# Nanobody design against ThiS

The target is the thiamine biosynthesis protein ThiS from Desulfovibrionaceae.

Target sequence: MTEYTPPTITVRIQPEEQVVTMPRVKTVLQLLKKLEIRPGTALVARNGELLTPDREVLPNDELLVRKVTSSG

Starting nanobody, numbered sequentially along the chain: QVQLVESGGGSVQAGGSLRLSCAASGSTSSVYMRGWFRQAPGKEREGVAALNVREGIEYYANSVKGRFTVSLDNAKNTVYLQMNSLKPEDTALYYCAAALRTVTDVNAQEKYDYWGQGTQVTVSA

In silico complex, binder last:
């Protein structure tokens, strides 16, 4: 029986300009759900490469989440 | 229903460290967020750090990333703000706050339901 400490990930969120540290989730979709960001309302990138919601989040990832501003 | 009591404020030289504490009592089982805010003279109150106590998600303002760490001691129902590498611009009245719902924007102070009275942090050059 092994105690598992999941790796964390770091996420910069724009436009708020905040940094989030959290336990790793498996996919970009799960990340957006944990951050309460509706899929399709933000862009997620790793090292400048856009990631679709089905893409895997890697251990110790450093991701950028840029929310899309909507007009009301 | 939720009472928050802050401690640990004080004066320190630049480069120093302080740890703020925020003890919670009352009906704390409904709390999702424990946050830290600060207000310097002549400035708007701003978010510093927040912790989702159910998911372990930590939120930080960009200005304090890498220097401040929020943490929770469940046994004491106390949240800490460890402040390292302090700068004079960190001088402010620091408040802790609690929210009965998830808050994902460190600056969304209007979503916090309970507030402490504040503790002064003064960082001299």
């Amino acid at each position: 029986m092994t105690e598992y400490t999941p790796p964390t990930i770091t996420v910069r969120i724009q436009p708020e300009e905040q940094v989030v540290t959290m336990p790793r989730v498996k996919t970009v979709l799960q990340l957006l759900k944990k951050l309460e960001i509706r899929p399709g309302t933000a862009l997620v990138a790793r090292n400048g490469e856009l990631l679709t919601p089905d893409r895997e989040v890697l251990p110790n990832d450093e991701l950028l989440v840029r929310k899309v501003t909507s007009s009301g | 229903q939720v009472q928050l009591v802050e401690s640990g404020g004080g004066s320190v030289q630049a480069g120093g460290s302080l740890r703020l504490s925020c003890a919670a009592s009352g009906s704390t089982s409904s709390v999702y967020m424990r946050g830290w805010f600060r207000q310097a003279p002549g400035k708007e109150r701003e978010g510093v750090a927040a912790l989702n106590v159910r998911e372990g998600i930590e939120y930080y303002a960009n200005s304090v990333k890498g220097r401040f760490t929020v943490s929770l001691d469940n046994a004491k129902n106390t949240v800490y703000l460890q402040m390292n590498s302090l700068k004079p611009e960190d001088t402010a009245l620091y408040y802790c706050a609690a929210a009965l719902r998830t808050v994902t924007d460190v600056n969304a102070q209007e979503k916090y339901d309970y507030w402490g009275q504040g503790t002064q942090v003064t960082v001299s050059a």

All structures and binding outcomes here are computed, and none comes from an experiment.

## CDR2 and the target's strand

Q: How does the starting binder fare with alanine in place of Gly56 and glycine in place of Tyr59?

A: Predicted affinity falls sharply, and the starting design remains the baseline. Gly56 only grazes the target's Thr21, Met22 and Pro23, while Tyr59 rests against its Val20. The mutant cannot be placed reliably. Losing the ring may uncover that hydrophobic contact, though either mutation could be responsible.

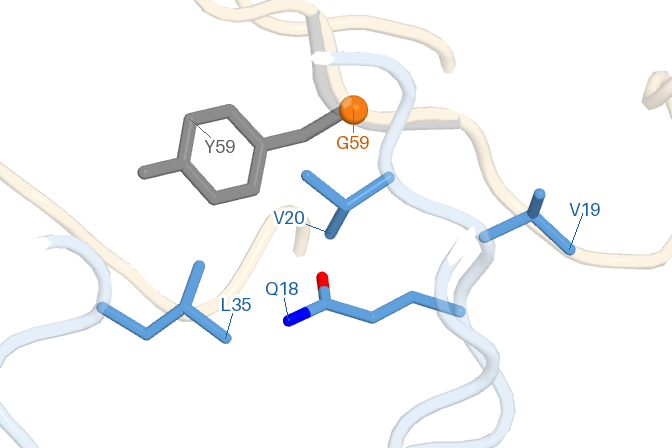
Glycine in place of Tyr59, overlaid on the baseline pose near target Val20 and Leu35, with the old side chain gray, the new orange and the target blue. In every panel, a dashed line is a polar contact in that particular model; the description keeps to bonds found in a majority of the models.

## CDR3 and its CDR2 neighbors

Q: What does leucine in place of the binder's Thr102 do?

A: The mutant is predicted to bind more tightly and becomes the baseline. Both side chains lie against the target's Glu36, in a loop, so the contacts do not explain the gain.

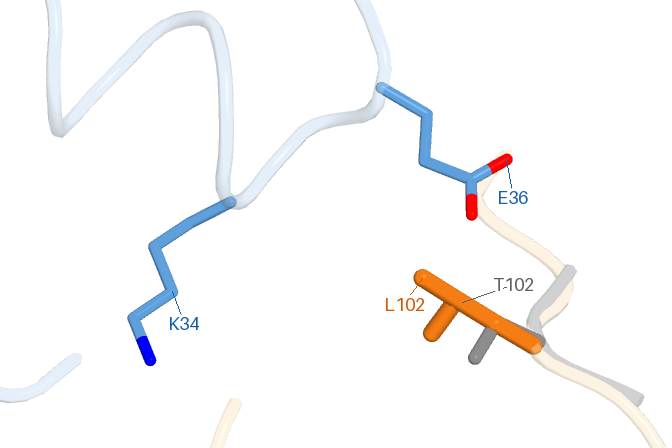
Leucine in place of Thr102, beside target Lys34 and Glu36.

Q: What follows from tyrosine in place of Gly56 and aspartate in place of Val106?

A: This pair is predicted to be very harmful and is dropped. In the baseline, Val106 leans on the target's Gln18 and hydrogen-bonds to it through the backbone. The mutant has no dependable pose. A charge may suit that contact poorly, but the tyrosine's part cannot be separated.

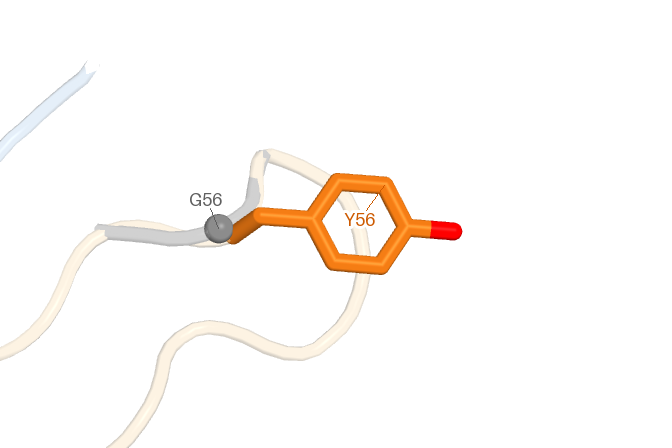
Tyrosine in place of Gly56, overlaid on the baseline pose, with no target residue close enough to draw.

Q: How does the binder respond to threonine in place of Arg101 and serine in place of Leu102?

A: It is much less likely to bind, by the model, so the baseline stands. Leu102 touches the target's Glu36, whereas Arg101 has no lasting target contact. The mutant's position is uncertain. Arginine might support the shape of CDR3, though this pair cannot establish that.

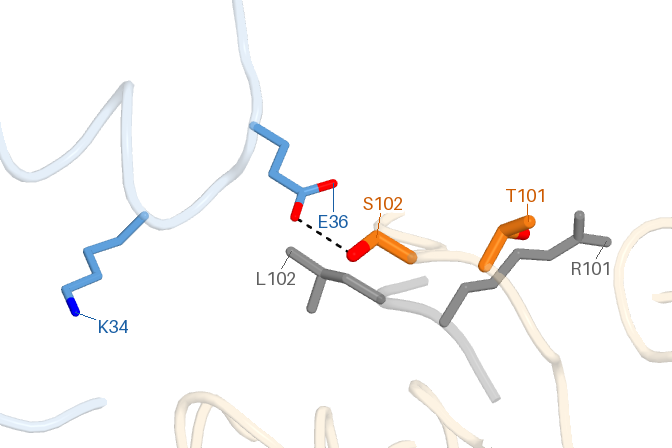
Threonine in place of Arg101 and serine in place of Leu102, near target Lys34 and Glu36.

Q: What about glutamate in place of Tyr59 and asparagine in place of Leu102?

A: Predicted affinity falls steeply, and neither mutation is kept. The side chains that meet the target's Val20 and Glu36 both become more polar, and the model finds no convincing complex. A carboxylate beside valine is a plausible liability.

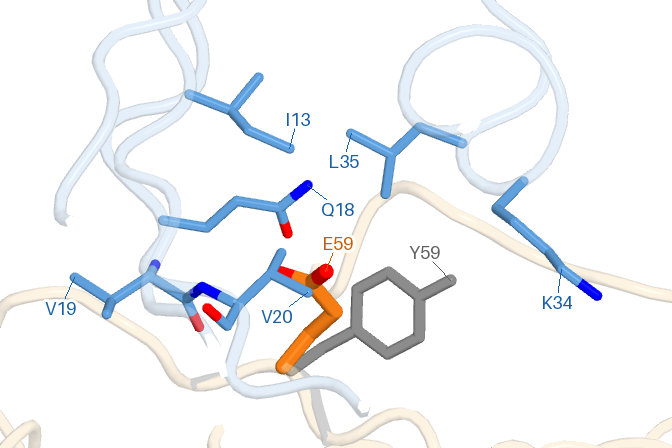
Glutamate in place of Tyr59, overlaid on the baseline pose near target Val20 and Leu35.

## The contacts around Pro23 and Gln18

Q: What happens with serine in place of the binder's Gly56 and asparagine in place of its Asp105?

A: Predicted affinity rises, and both mutations enter the baseline. Ser56 settles against the target's Pro23, which glycine only skims. Asp105 sits near the target's like-charged Glu16, while neutral Asn105 just brushes Glu16 and Gln18. The added contact, relief of repulsion or both could account for the gain.

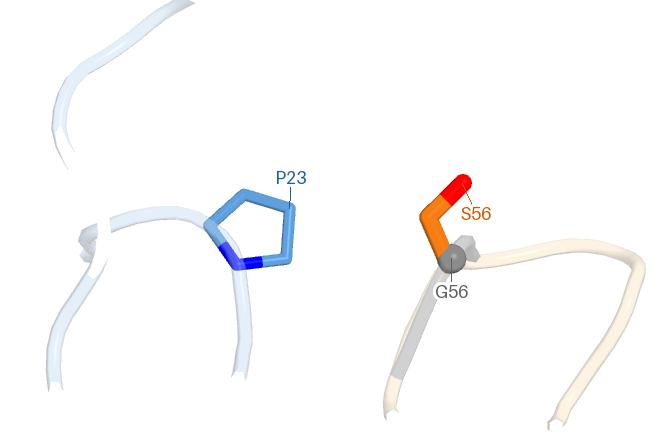
Serine in place of Gly56, beside target Pro23.

Q: How do methionine in place of Ser56 and lysine in place of Ile57 affect the binder?

A: It is predicted to bind far more weakly, and the baseline is unchanged. The original residues meet the target's Pro23 and Met22, respectively; the mutant yields no trustworthy arrangement. Lysine may be unwelcome by the nonpolar Met22, although the methionine could contribute too.

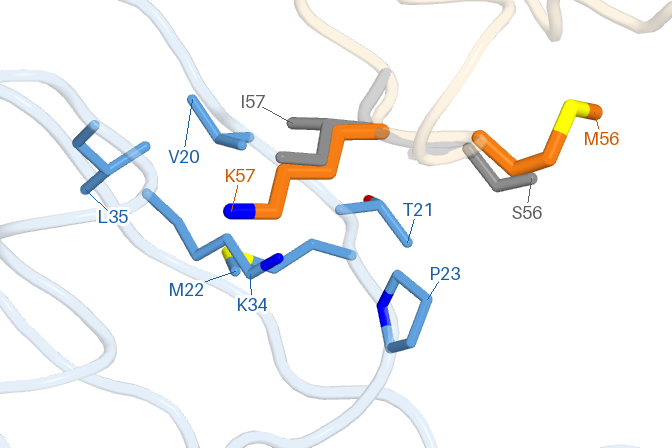
Methionine in place of Ser56 and lysine in place of Ile57, overlaid on the baseline pose near target Met22, Pro23 and Lys34.

Q: What comes of histidine in place of Tyr59 and glutamate in place of Thr104?

A: The combination is predicted to be very harmful and is set aside. His59 keeps the contact with target Val20 and adds a hydrogen bond to Gln18, and the binder's Asn62 gains hydrogen bonds to target Glu17. Glu104 retains threonine's backbone bond to Gln18 and its contact with target Glu36, but now brings two negative charges together. That repulsion may outweigh the new bonds.

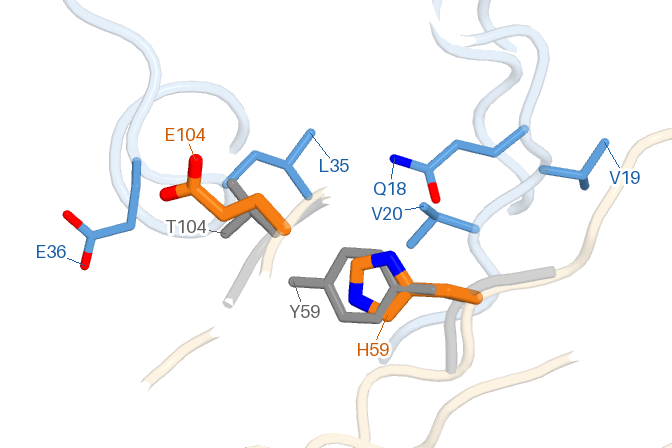
Histidine in place of Tyr59 and glutamate in place of Thr104, near target Gln18, Val20 and Glu36.

Q: How does the binder take tyrosine in place of Ser56 and leucine in place of Tyr59?

A: Predicted affinity hardly moves, so the baseline stays. Tyr56 trades serine's closer Pro23 contact for a light touch on the target's Thr21, Met22 and Pro23. Leu59 still covers target Val20, and the binder's Thr104 reaches target Leu35. Position 59 apparently need not be aromatic. Tolerance of Tyr56 here also casts suspicion on Asp106 in the earlier pair.

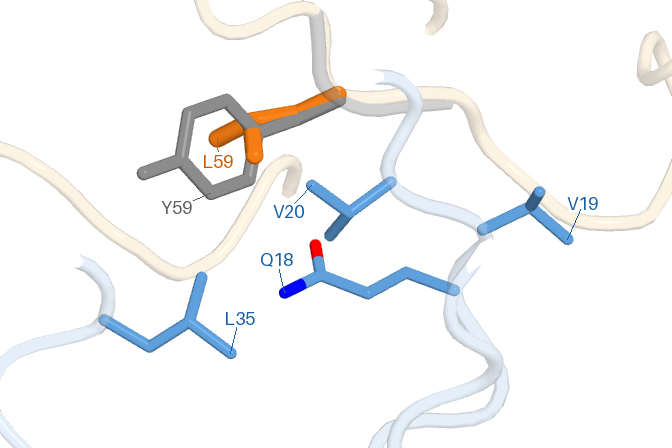
Leucine in place of Tyr59, near target Val20 and Leu35.

## The Glu36 loop and Val20

Q: What is the effect of phenylalanine in place of the binder's Leu102 and serine in place of its Asn105?

A: The mutant is predicted to bind more weakly and is not kept. Phe102 lies against the target's Glu36 as leucine does, while Ser105 retains a faint contact with target Gln18 but none with Glu16. These small differences do not clearly explain the loss.

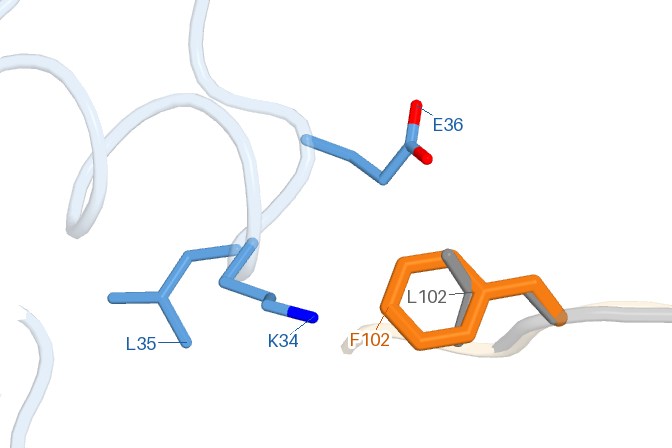
Phenylalanine in place of Leu102, near target Lys34, Leu35 and Glu36.

Q: What does glutamate in place of Tyr59 do alone?

A: Predicted affinity falls sharply, leaving the baseline as it is. Tyrosine covers the target's Val20, but with glutamate no reliable pose emerges. This mutation is sufficient for a large loss, probably because a charge sheds water at high cost beside a nonpolar surface. Asn102 therefore need not be to blame in the earlier pair.

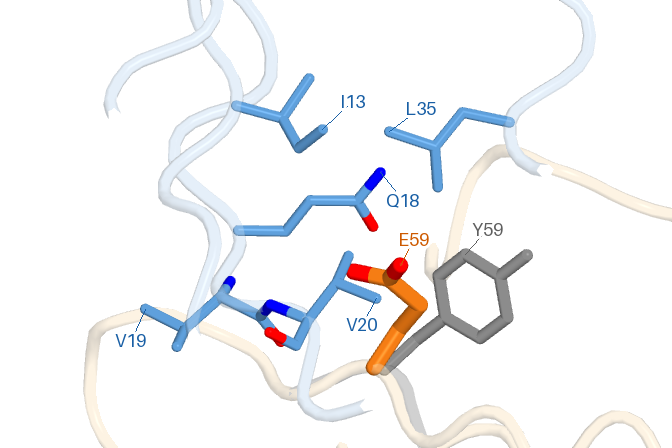
Glutamate in place of Tyr59, overlaid on the baseline pose near target Ile13, Val20 and Leu35.

Q: How does the binder fare with serine in place of Ala99 and serine in place of Leu102?

A: It is more likely to bind, by the model, and both mutations join the baseline. Ser102 hydrogen-bonds to the target's Glu36, where leucine simply rests against it. Neither residue at 99 makes steady target contact. A hydroxyl suits a carboxylate, but the credit cannot be divided. The earlier loss with Ser102 now points toward Thr101, though the background differs.

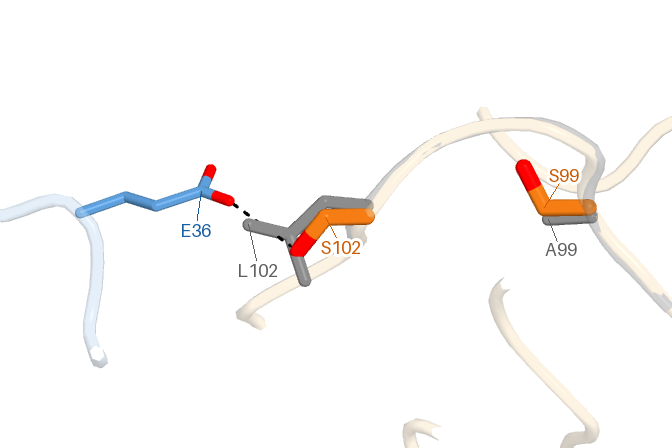
Serine in place of both Ala99 and Leu102, with target Glu36.

Q: What results from histidine in place of Tyr59 and tyrosine in place of Thr104?

A: Predicted affinity falls, and the pair is discarded. His59 again touches target Val20 and bonds to Gln18. Tyr104 keeps the Gln18 backbone bond and Glu36 contact, adding target Leu35. The binder's Ile57 and Asn105 gain contacts with target Lys34 and Glu16, respectively. However, its Glu58 stops resting on target Thr21, and Ser102 loses its bond to Glu36, perhaps because the bulky ring shifts the fit.

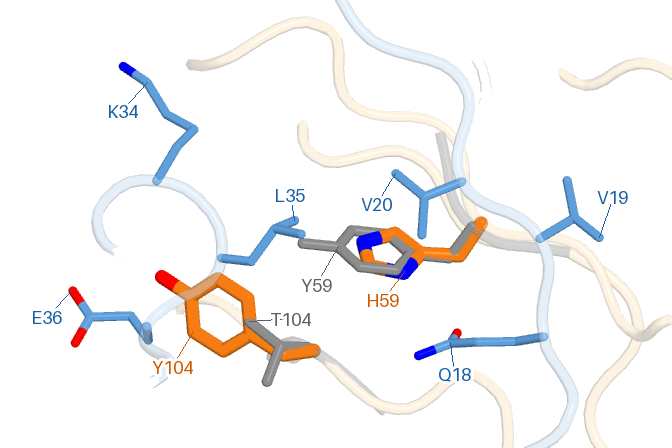
Histidine in place of Tyr59 and tyrosine in place of Thr104, near target Gln18, Val20, Leu35 and Glu36.

## The target's strand and helix

Q: What does methionine in place of the binder's Ile57 change?

A: It is predicted to be harmless but no improvement, so isoleucine stays. Met57 preserves the contact with target Met22 and reaches Lys34 in the helix. The binder's Asn62 gains a hydrogen bond to target Glu17, while its Glu58 no longer leans on target Thr21. Either nonpolar side chain seems adequate.

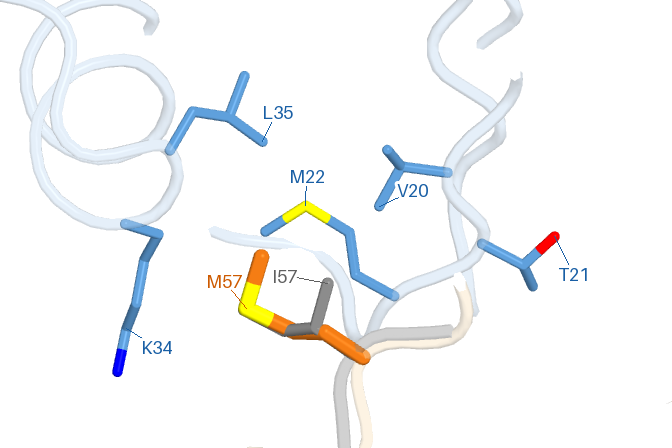
Methionine in place of Ile57, near target Met22 and Lys34.

Q: What about tryptophan in place of Tyr59 and serine in place of Thr104?

A: The mutant is predicted to bind more weakly, and the baseline holds. Trp59 spans the target's Val20 and Leu35, and the binder's Asn105 gains a hydrogen bond to target Gln18. Ser104, however, loses threonine's backbone bond to Gln18 and only skims target Leu35, Glu36 and Lys67. Either the smaller serine or the larger ring could have loosened that anchor.

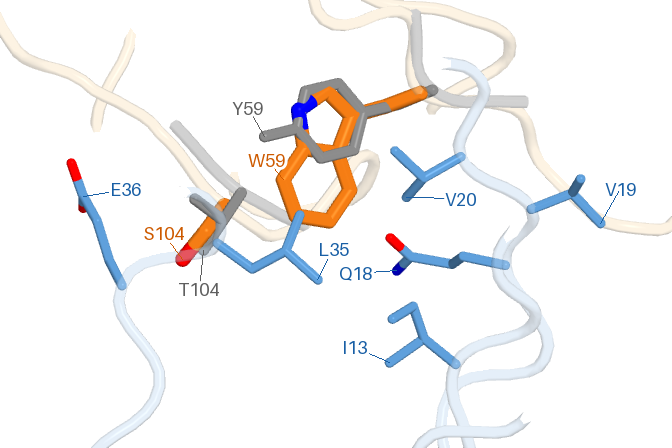
Tryptophan in place of Tyr59 and serine in place of Thr104, near target Gln18, Val20, Leu35 and Glu36.

Q: How does lysine in place of Val106 affect the binder?

A: Predicted affinity falls a long way, and valine is retained. Lys106 keeps both the backbone bond and the close contact with target Gln18, so the contacts do not explain the result. Together with the Asp106 mutant, it suggests that this position tolerates charge poorly.

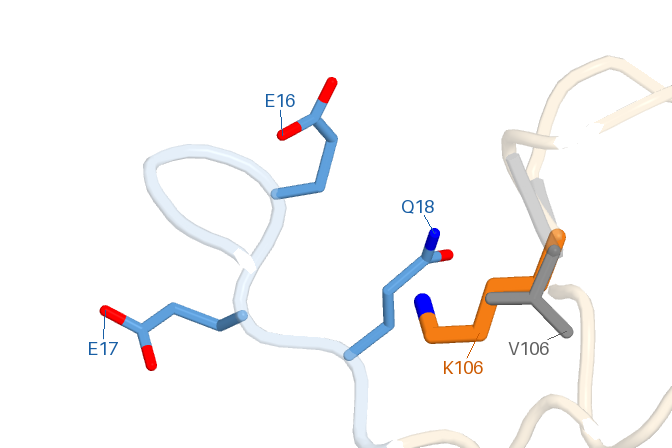
Lysine in place of Val106, near target Glu16, Glu17 and Gln18.

## What ThiS wants from a binder

The best design carries Ser56, Ser99, Ser102 and Asn105. It is predicted to bind much more tightly than the starting nanobody, with a confidently modelled interface.

Final sequence: QVQLVESGGGSVQAGGSLRLSCAASGSTSSVYMRGWFRQAPGKEREGVAALNVRESIEYYANSVKGRFTVSLDNAKNTVYLQMNSLKPEDTALYYCAASLRSVTNVNAQEKYDYWGQGTQVTVSA

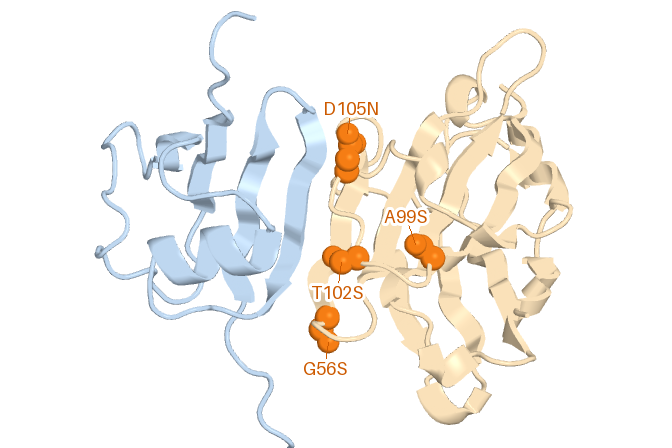
The final complex, with the target pale blue, the binder pale orange and side chains that differ from the start as orange spheres.

The predictions favor a binder that pairs with the target's strand: binder Glu58, Tyr60 and Asn62 form backbone hydrogen bonds with target Thr21, Val19 and Glu17, respectively. Binder Glu55 makes a salt bridge with target Lys34, and binder Lys65 rests on target Val19. None of these binder positions is mutated here.

In CDR2, the predictions favor isoleucine or methionine at 57 against target Met22, and tyrosine, or possibly leucine, at 59 over target Val20. Serine fits at 56 beside target Pro23. In CDR3, they favor keeping Thr104 and Val106, whose backbones hold target Gln18, along with a neutral residue at 105 near target Glu16 and serine at 102 for target Glu36. The evidence for Ser56, Ser99, Ser102 and Asn105 comes only from paired mutations.

The clearest things to avoid are glutamate at 59 and lysine at 106, each predicted to be very harmful alone. Paired mutants also warn against glycine at 59, lysine at 57, acidic residues at 104 or 106, and replacing Arg101. Extra contacts do not by themselves raise predicted affinity.